Target, the LprI-like N-terminal domain of a lysozyme inhibitor family protein from Cupriavidus: MIVKHAAALAVLAGACQFANAADCMEQAVTTVQMQSCAQETFDAANAEYAQEYRKLTKVLNARERQQLNASQKSFLEYQRRACELETGRTAGGSIGGVAVQLCQARLTQWRTGELKRLTDCQEGDVSCRRP

Starting nanobody (VHH): QVQLVESGGGLVQPGGSLRLSCAASGFTIGSYSMAWFRQAPGKEREGVSWLNGLDGSTTYVDSVKDRFTISRHNANNTVYLQMNMLKPEDTAIYYCAAGNIAIENITVDEVFYWGQGTQVTVSS

Folding the sequences together gives this model.
Amino acid sequence: MIVKHAAALAVLAGACQFANAADCMEQAVTTVQMQSCAQETFDAANAEYAQEYRKLTKVLNARERQQLNASQKSFLEYQRRACELETGRTAGGSIGGVAVQLCQARLTQWRTGELKRLTDCQEGDVSCRRP
Amino acid sequence: QVQLVESGGGLVQPGGSLRLSCAASGFTIGSYSMAWFRQAPGKEREGVSWLNGLDGSTTYVDSVKDRFTISRHNANNTVYLQMNMLKPEDTAIYYCAAGNIAIENITVDEVFYWGQGTQVTVSS
């Protein structure tokens, strides 16, 4: 009898239906659901960011890594202030925390794109002007 | 749902040891830099120990160096703080924290996720 394995597969398929933030937030009707969705959205953005950051550090020399680290500190300060301005609030466990996290996720996704561009730089590429 | 849940706090005599655990759910600790903070009565929350998410290196404030050890176990998504030679001055609520993987010694303002805290009391 194969019934027990079919039930497990159905549960896993259901869990994968929330693939992006727009779908998740459109279906959320409670504060708890909105908070969970914002957290998932931010964590997904952060996971991709972390992967790309690691890739970039492996192709940079020590000076370039120091420059990257300094730029990253500036980005995080910008992100915090920009998201406070955009939402009018700081992060928390309330509905204001949801908006801040979604803003942070969006800026993290943008930063990840910039890191990918730097990672894709090759020696002699005129669009990348590293010394 | 993202959670950081601390455990292992309690009452201990001076010179004793405690091991704090911080179990993370809803995210993977390997994508973050992790830290322990503490807040003593009447004081501001301060960083105690940090674990760099990029290379796993560790940093400590001078007052706990050589007494405390931060570590992580990726398979169970948990961060630990081994606290040895405890002093009355170590009495505080201890908080687990997660922040950007690229920042070493994350500050309070750079924390994305906080735990609820666990009380450590070192009584003479």

The site is a helical surface of the target, with aromatic and aliphatic residues (F42, A47, Y49, A50, Y53, L76) among polar and charged ones (Q39, D43, N46, R54, N69, Q72, K73). Both chains are numbered sequentially, without an antibody numbering scheme. All structures and binding outcomes here are computed, not measured. Each variant is compared with the parent, the best design up to that point, and every substitution is in the binder.

G53→V + L54→Y changes CDR2, where G53 makes a backbone hydrogen bond to target R54 and L54 rests on target Y53. Should the pair be adopted, the target is predicted to be held more weakly. V53 keeps the bond, but the new tyrosine lies against target R54 instead. CDR3 also loses hydrogen bonds to target Y49 and N69 and a contact with K73, suggesting that extra bulk in CDR2 disturbs the neighboring loop.

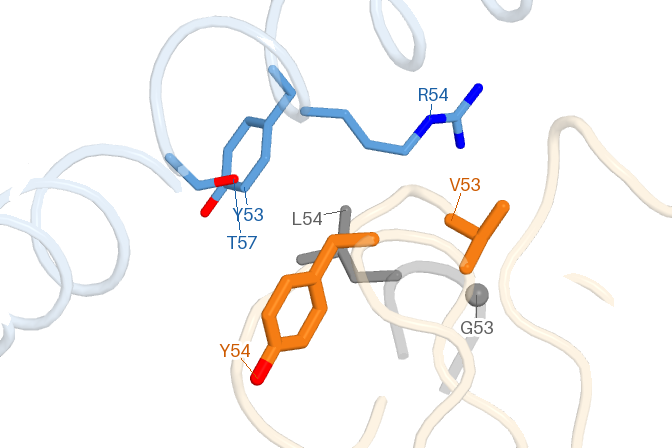
G53→V + L54→Y near target Y53, R54 and T57, with old side chains gray, new ones orange and target residues blue. Dashes in these pictures mark polar contacts in a single prediction; some don't hold up in repeat predictions, and the text doesn't count them.

Y32→H replaces a CDR1 tyrosine that hydrogen-bonds to target D43 and packs against N46. In this binder, the substitution reduces predicted binding. H32 bonds to N46 instead, and the binder's V2 and F27 lose their original contacts. Histidine is probably too short to reach the carboxylate as the tyrosine hydroxyl does.

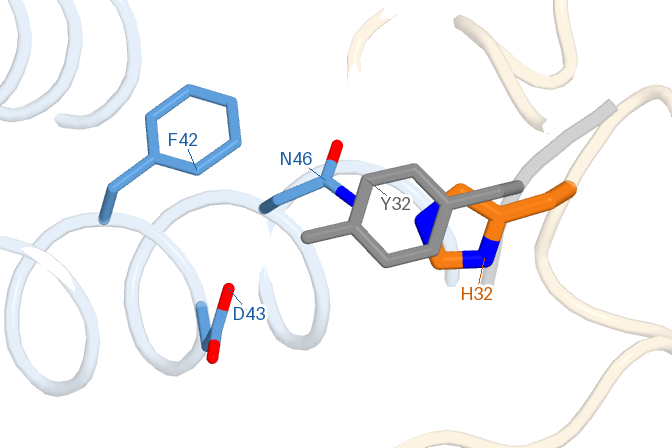
Y32→H with target F42, D43 and N46.

G53→W + A102→M alters the glycine bonded to target R54 and a CDR3 alanine that touches target Y53 and Q72 and bonds to N69 through its backbone. The pair is worth a look because it impairs modelled binding. The nanobody docks differently, with W53 on target N46 and M102 on Y49, A50 and Y53. One or both of these larger residues may not fit the original arrangement.

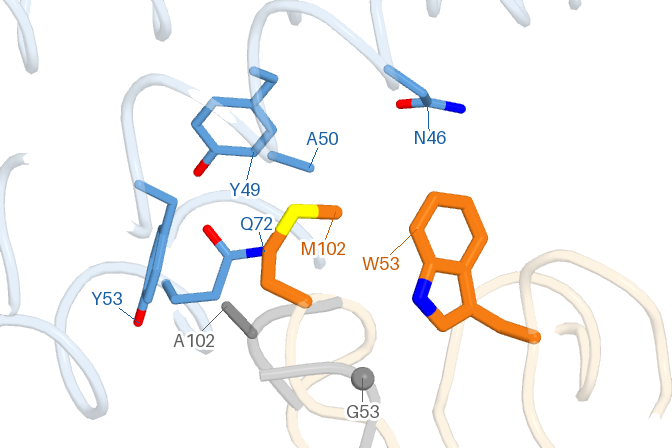
G53→W + A102→M with target N46, Y49, A50, Y53 and Q72.

N100→I + I101→D falls in CDR3, where N100 hydrogen-bonds to target Y49 and touches Y49 and L76, while I101 lies on Y49 and A50. In this variant, the predicted hold on the target is much weaker. No reliable binding arrangement emerges, so new contacts cannot be assigned. A carboxylate on that nonpolar patch would be costly, though the isoleucine may also contribute.

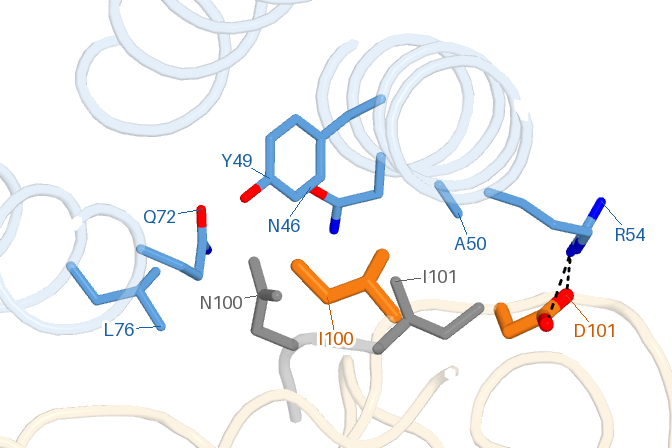
N100→I + I101→D with target N46, Y49, A50, R54, Q72 and L76.

S31→N + Y113→S changes a CDR1 serine whose backbone bonds to target N46 and a CDR3 tyrosine that leans on target F42. Computed for the pair: tighter binding. N31 settles against target A47 and A50, S113 makes no lasting contact, and the binder's V2 loses its bond to target Q39. The longer side chain at 31 plausibly covers the two alanines better, but its effect is not isolated. This variant becomes the parent.

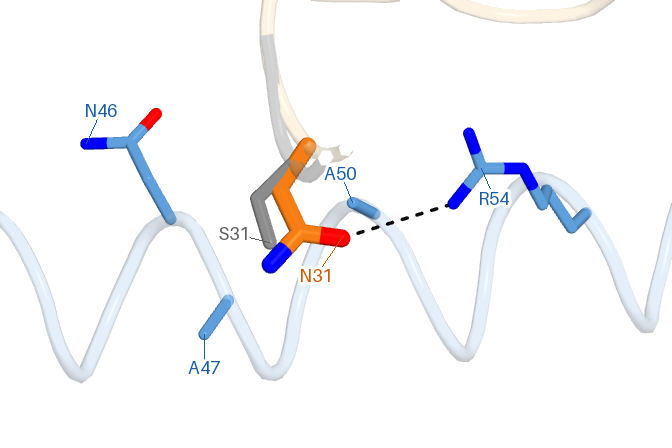
S31→N with target N46, A47, A50 and R54.

G53→E + A102→H replaces the glycine bonded to target R54 and the alanine that touches target Y53 and bonds to N69. With these substitutions, the target is expected to be held far more weakly. E53 only grazes R54, despite their opposite charges, and H102 stays on Y53 without the N69 bond. Losing both backbone bonds suggests that the larger side chains push the loops out of place.

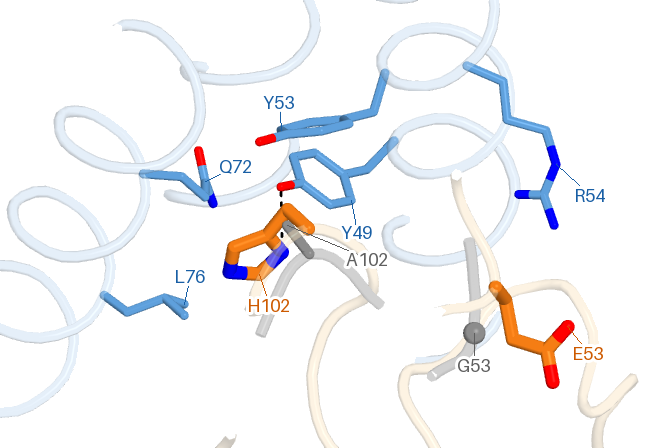
G53→E + A102→H with target Y49, Y53, R54, Q72 and L76.

G30→Q + N31→V is in CDR1, where the G30 backbone bonds to target R54 and N31 covers A47 and A50. In this binder, the pair sharply reduces computed binding. Q30 finds no stable partner, V31 shifts to target D43 and A47, and the binder's F27 and I103 each lose a contact. Glycine may allow the backbone shape needed to reach R54, although valine could also be responsible.

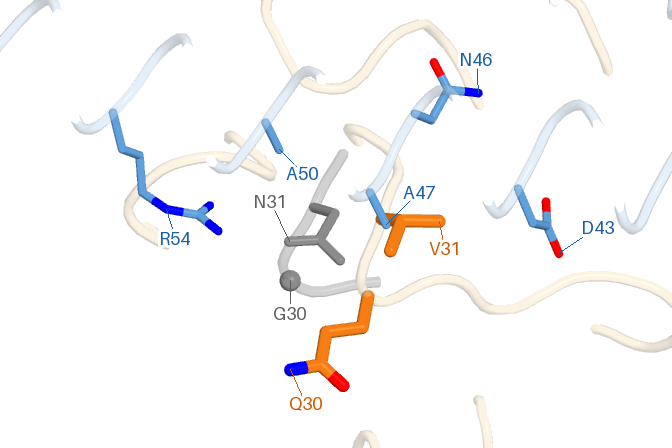
G30→Q + N31→V with target D43, N46, A47, A50 and R54.

N100→S shortens a CDR3 residue that, in this parent, touches target Y49 and L76. It merits a look because it improves predicted binding. S100 touches only L76, while the binder's A102 gains contacts with target Y49 and Q72. The smaller side chain probably lets the loop sit closer to the helices. The substitution is carried forward into a new parent.

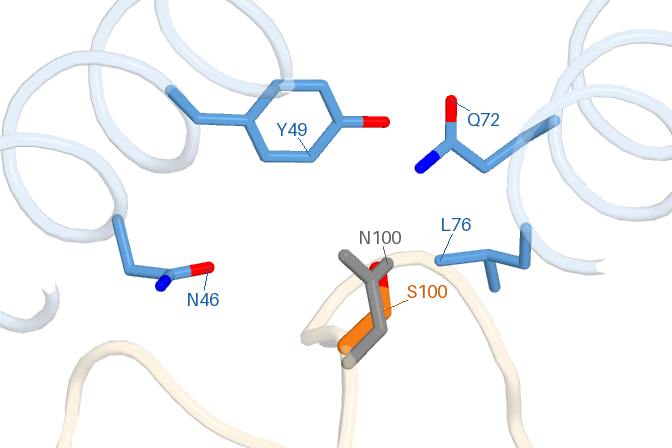
N100→S with target N46, Y49, Q72 and L76.

I101→R replaces the isoleucine lying on target Y49 and A50. In this variant, the modelled hold is much weaker. The nanobody takes a different position, with R101 hydrogen-bonded to target Q79. Together with the earlier aspartate, this suggests that the patch needs a hydrophobic partner and accepts neither charge.

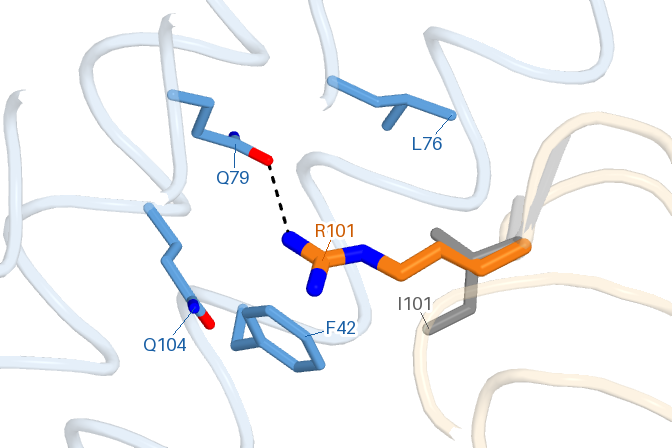
I101→R with target F42, L76, Q79 and Q104, the old binder overlaid on the new pose.

N31→G + S100→L changes the asparagine over target A47 and A50 and the serine beside L76. Computed for the pair: far weaker binding. G31 has no persistent contact, and the nanobody reorients, placing L100 against target Y49, A50, Y53 and Q72. Leucine thus takes over surface that the binder's I101 and A102 had covered. Crowding at 100 and lost packing at 31 are both plausible causes.

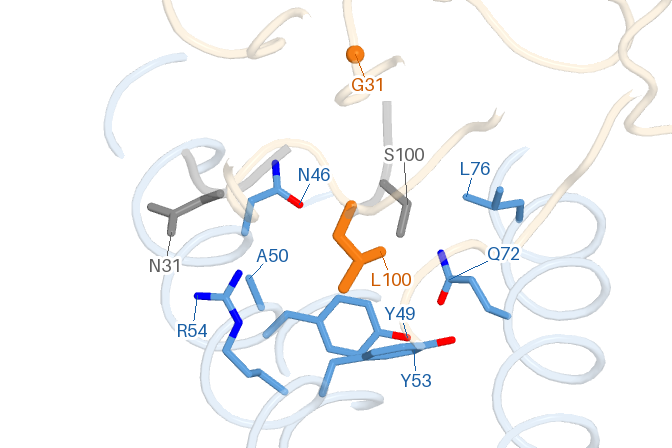
N31→G + S100→L with target N46, Y49, A50, Y53, R54, Q72 and L76.

I103→Q + F112→Q replaces two hydrophobic CDR3 residues, the first on target K73 and L76, the second on F42 and L76. Should both be adopted, the predicted grip loosens. Q103 retains only L76 and Q112 only F42, although the binder's N31 gains a backbone bond to target N46. Polar amides are likely poorer partners for this mostly nonpolar stretch.

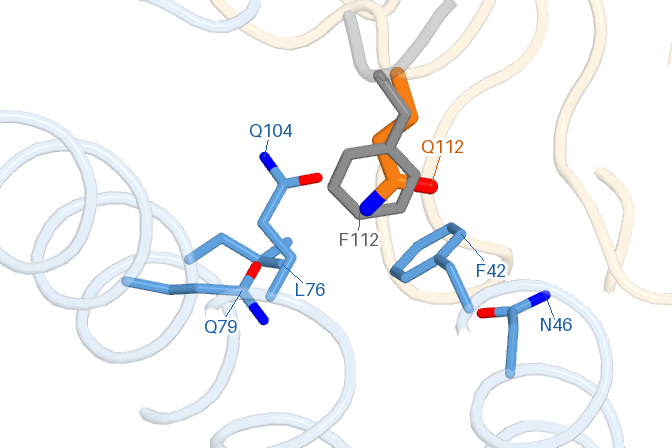
F112→Q with target F42, N46, L76, Q79 and Q104.

Y32→L + E110→Q alters the tyrosine that bonds to target D43 and touches N46, along with a CDR3 glutamate that forms a salt bridge with K73. In this binder, the pair greatly reduces predicted binding. The docking changes, leaving L32 just brushing target L76 and Q110 just brushing N69. Removing two polar anchors at once probably frees the nanobody to shift, and their separate costs are unknown.

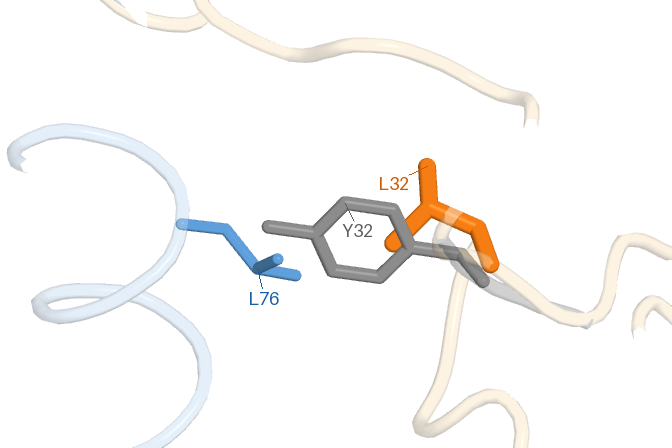
Y32→L with target L76, the old binder overlaid on the new pose.

N31→I + F112→S changes the residue on target A47 and A50 and the ring on F42 and L76. The pair is notable for severely impairing computed binding. The model settles on no dependable arrangement. Serine cannot supply the surface of a phenyl ring, and a branched residue at 31 may fit badly, as valine may have, but neither explanation is tested alone.

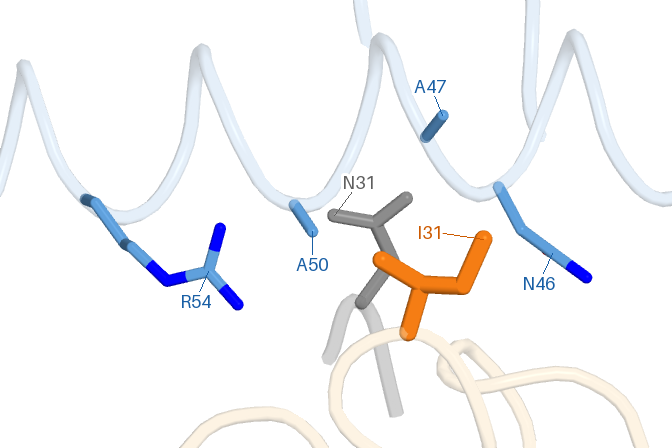
N31→I with target N46, A47, A50 and R54.

G26→S + I103→F involves a CDR1 glycine at the very edge of target D43 and the isoleucine on K73 and L76. In this variant, the predicted hold is about unchanged. S26 skims target Q39 and D43, and F103 keeps both of the isoleucine's partners. The binder's N31 gains a backbone bond, while S100 and A102 lose contacts. Position 103 seems to tolerate another hydrophobic side chain, and the parent stays as it is.

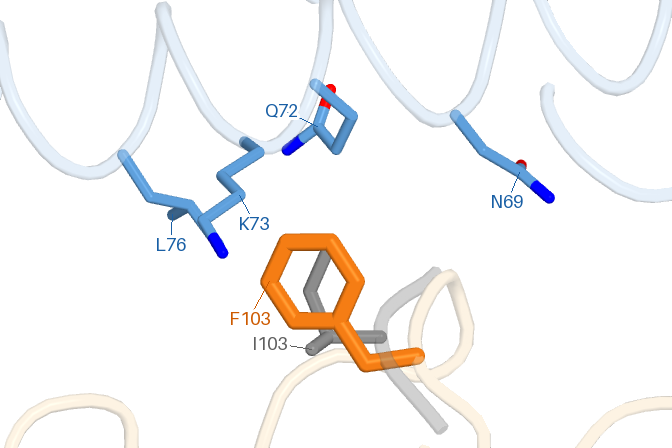
I103→F with target N69, Q72, K73 and L76.

L54→N + S113→Y changes the leucine now touching target Y53 and R54, and returns the serine at 113, which has no regular partner, to tyrosine. Computed for the pair: tighter binding. N54 stays on target Y53, while Y113 packs against F42 and hydrogen-bonds to the D43 backbone. The binder's N31 gains a hydrogen bond to target R54, I101 reaches Y53 and I103 reaches Q72, although S100 leaves L76 and A102 loses its bond to N69.

Asparagine at 54 may leave the target's arginine freer to meet N31, and tyrosine adds both packing and a polar link, so either could account for the gain. This variant becomes the parent.

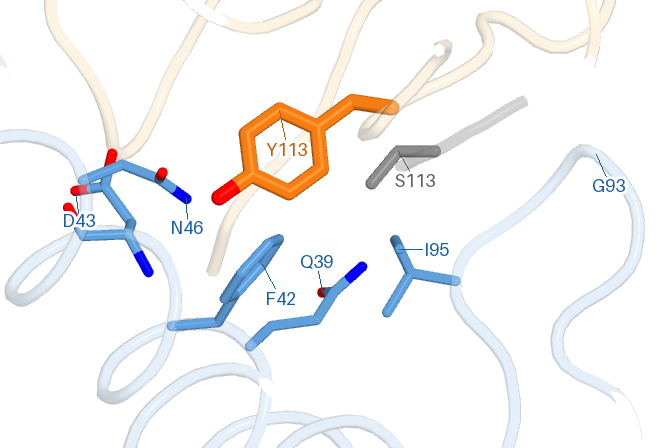
S113→Y with target Q39, F42, D43, N46, G93 and I95.

F112→L replaces a ring that in this parent spans target F42, N46 and L76. With leucine there, the target is predicted to be held more weakly. L112 touches only F42. Hydrophobicity alone appears insufficient, and the breadth of the ring is probably needed to bridge the two helices.

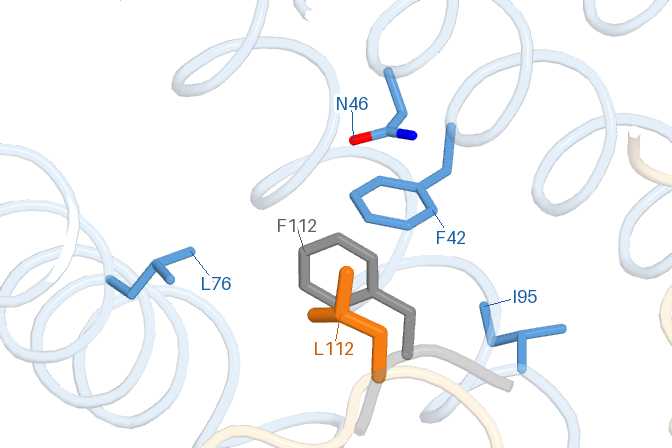
F112→L with target F42, N46, L76 and I95.

The best design overall carries S31→N + L54→N + N100→S, with the original tyrosine back at 113. It is predicted to bind much better than the starting nanobody, and its interface is modelled with confidence. Its sequence is: QVQLVESGGGLVQPGGSLRLSCAASGFTIGNYSMAWFRQAPGKEREGVSWLNGNDGSTTYVDSVKDRFTISRHNANNTVYLQMNMLKPEDTAIYYCAAGSIAIENITVDEVFYWGQGTQVTVSS

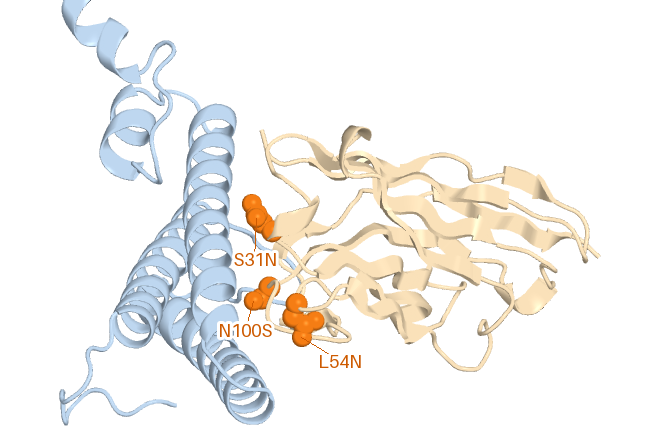
The whole final complex, with the target pale blue, the binder pale orange and side chains that differ from the start as orange spheres.

The predictions favor a hydrophobic CDR3 laid across the target's helices. Binder I101 covers target Y49, A50 and Y53, with a small A102 beside it, and isoleucine or phenylalanine at 103 covers K73 and L76. Binder F112 bridges target F42, N46 and L76, and Y113 adds to the packing on F42. Position 100 does best with a small serine, which seems to let its neighbors approach.

Around this core, the predictions favor well-placed polar partners: binder Y32 for target D43, the G30 backbone and N31 for R54, and E110 for K73. N31 also covers target A47 and A50, and N54 sits on target Y53. The clearest things to avoid, each tested alone, are arginine at 101, histidine at 32 and leucine at 112. On the weaker evidence of paired substitutions, the predictions also disfavor aspartate at 101, larger residues at 30, 53, 100 or 102, glycine or branched residues at 31, and polar residues at 103 or 112.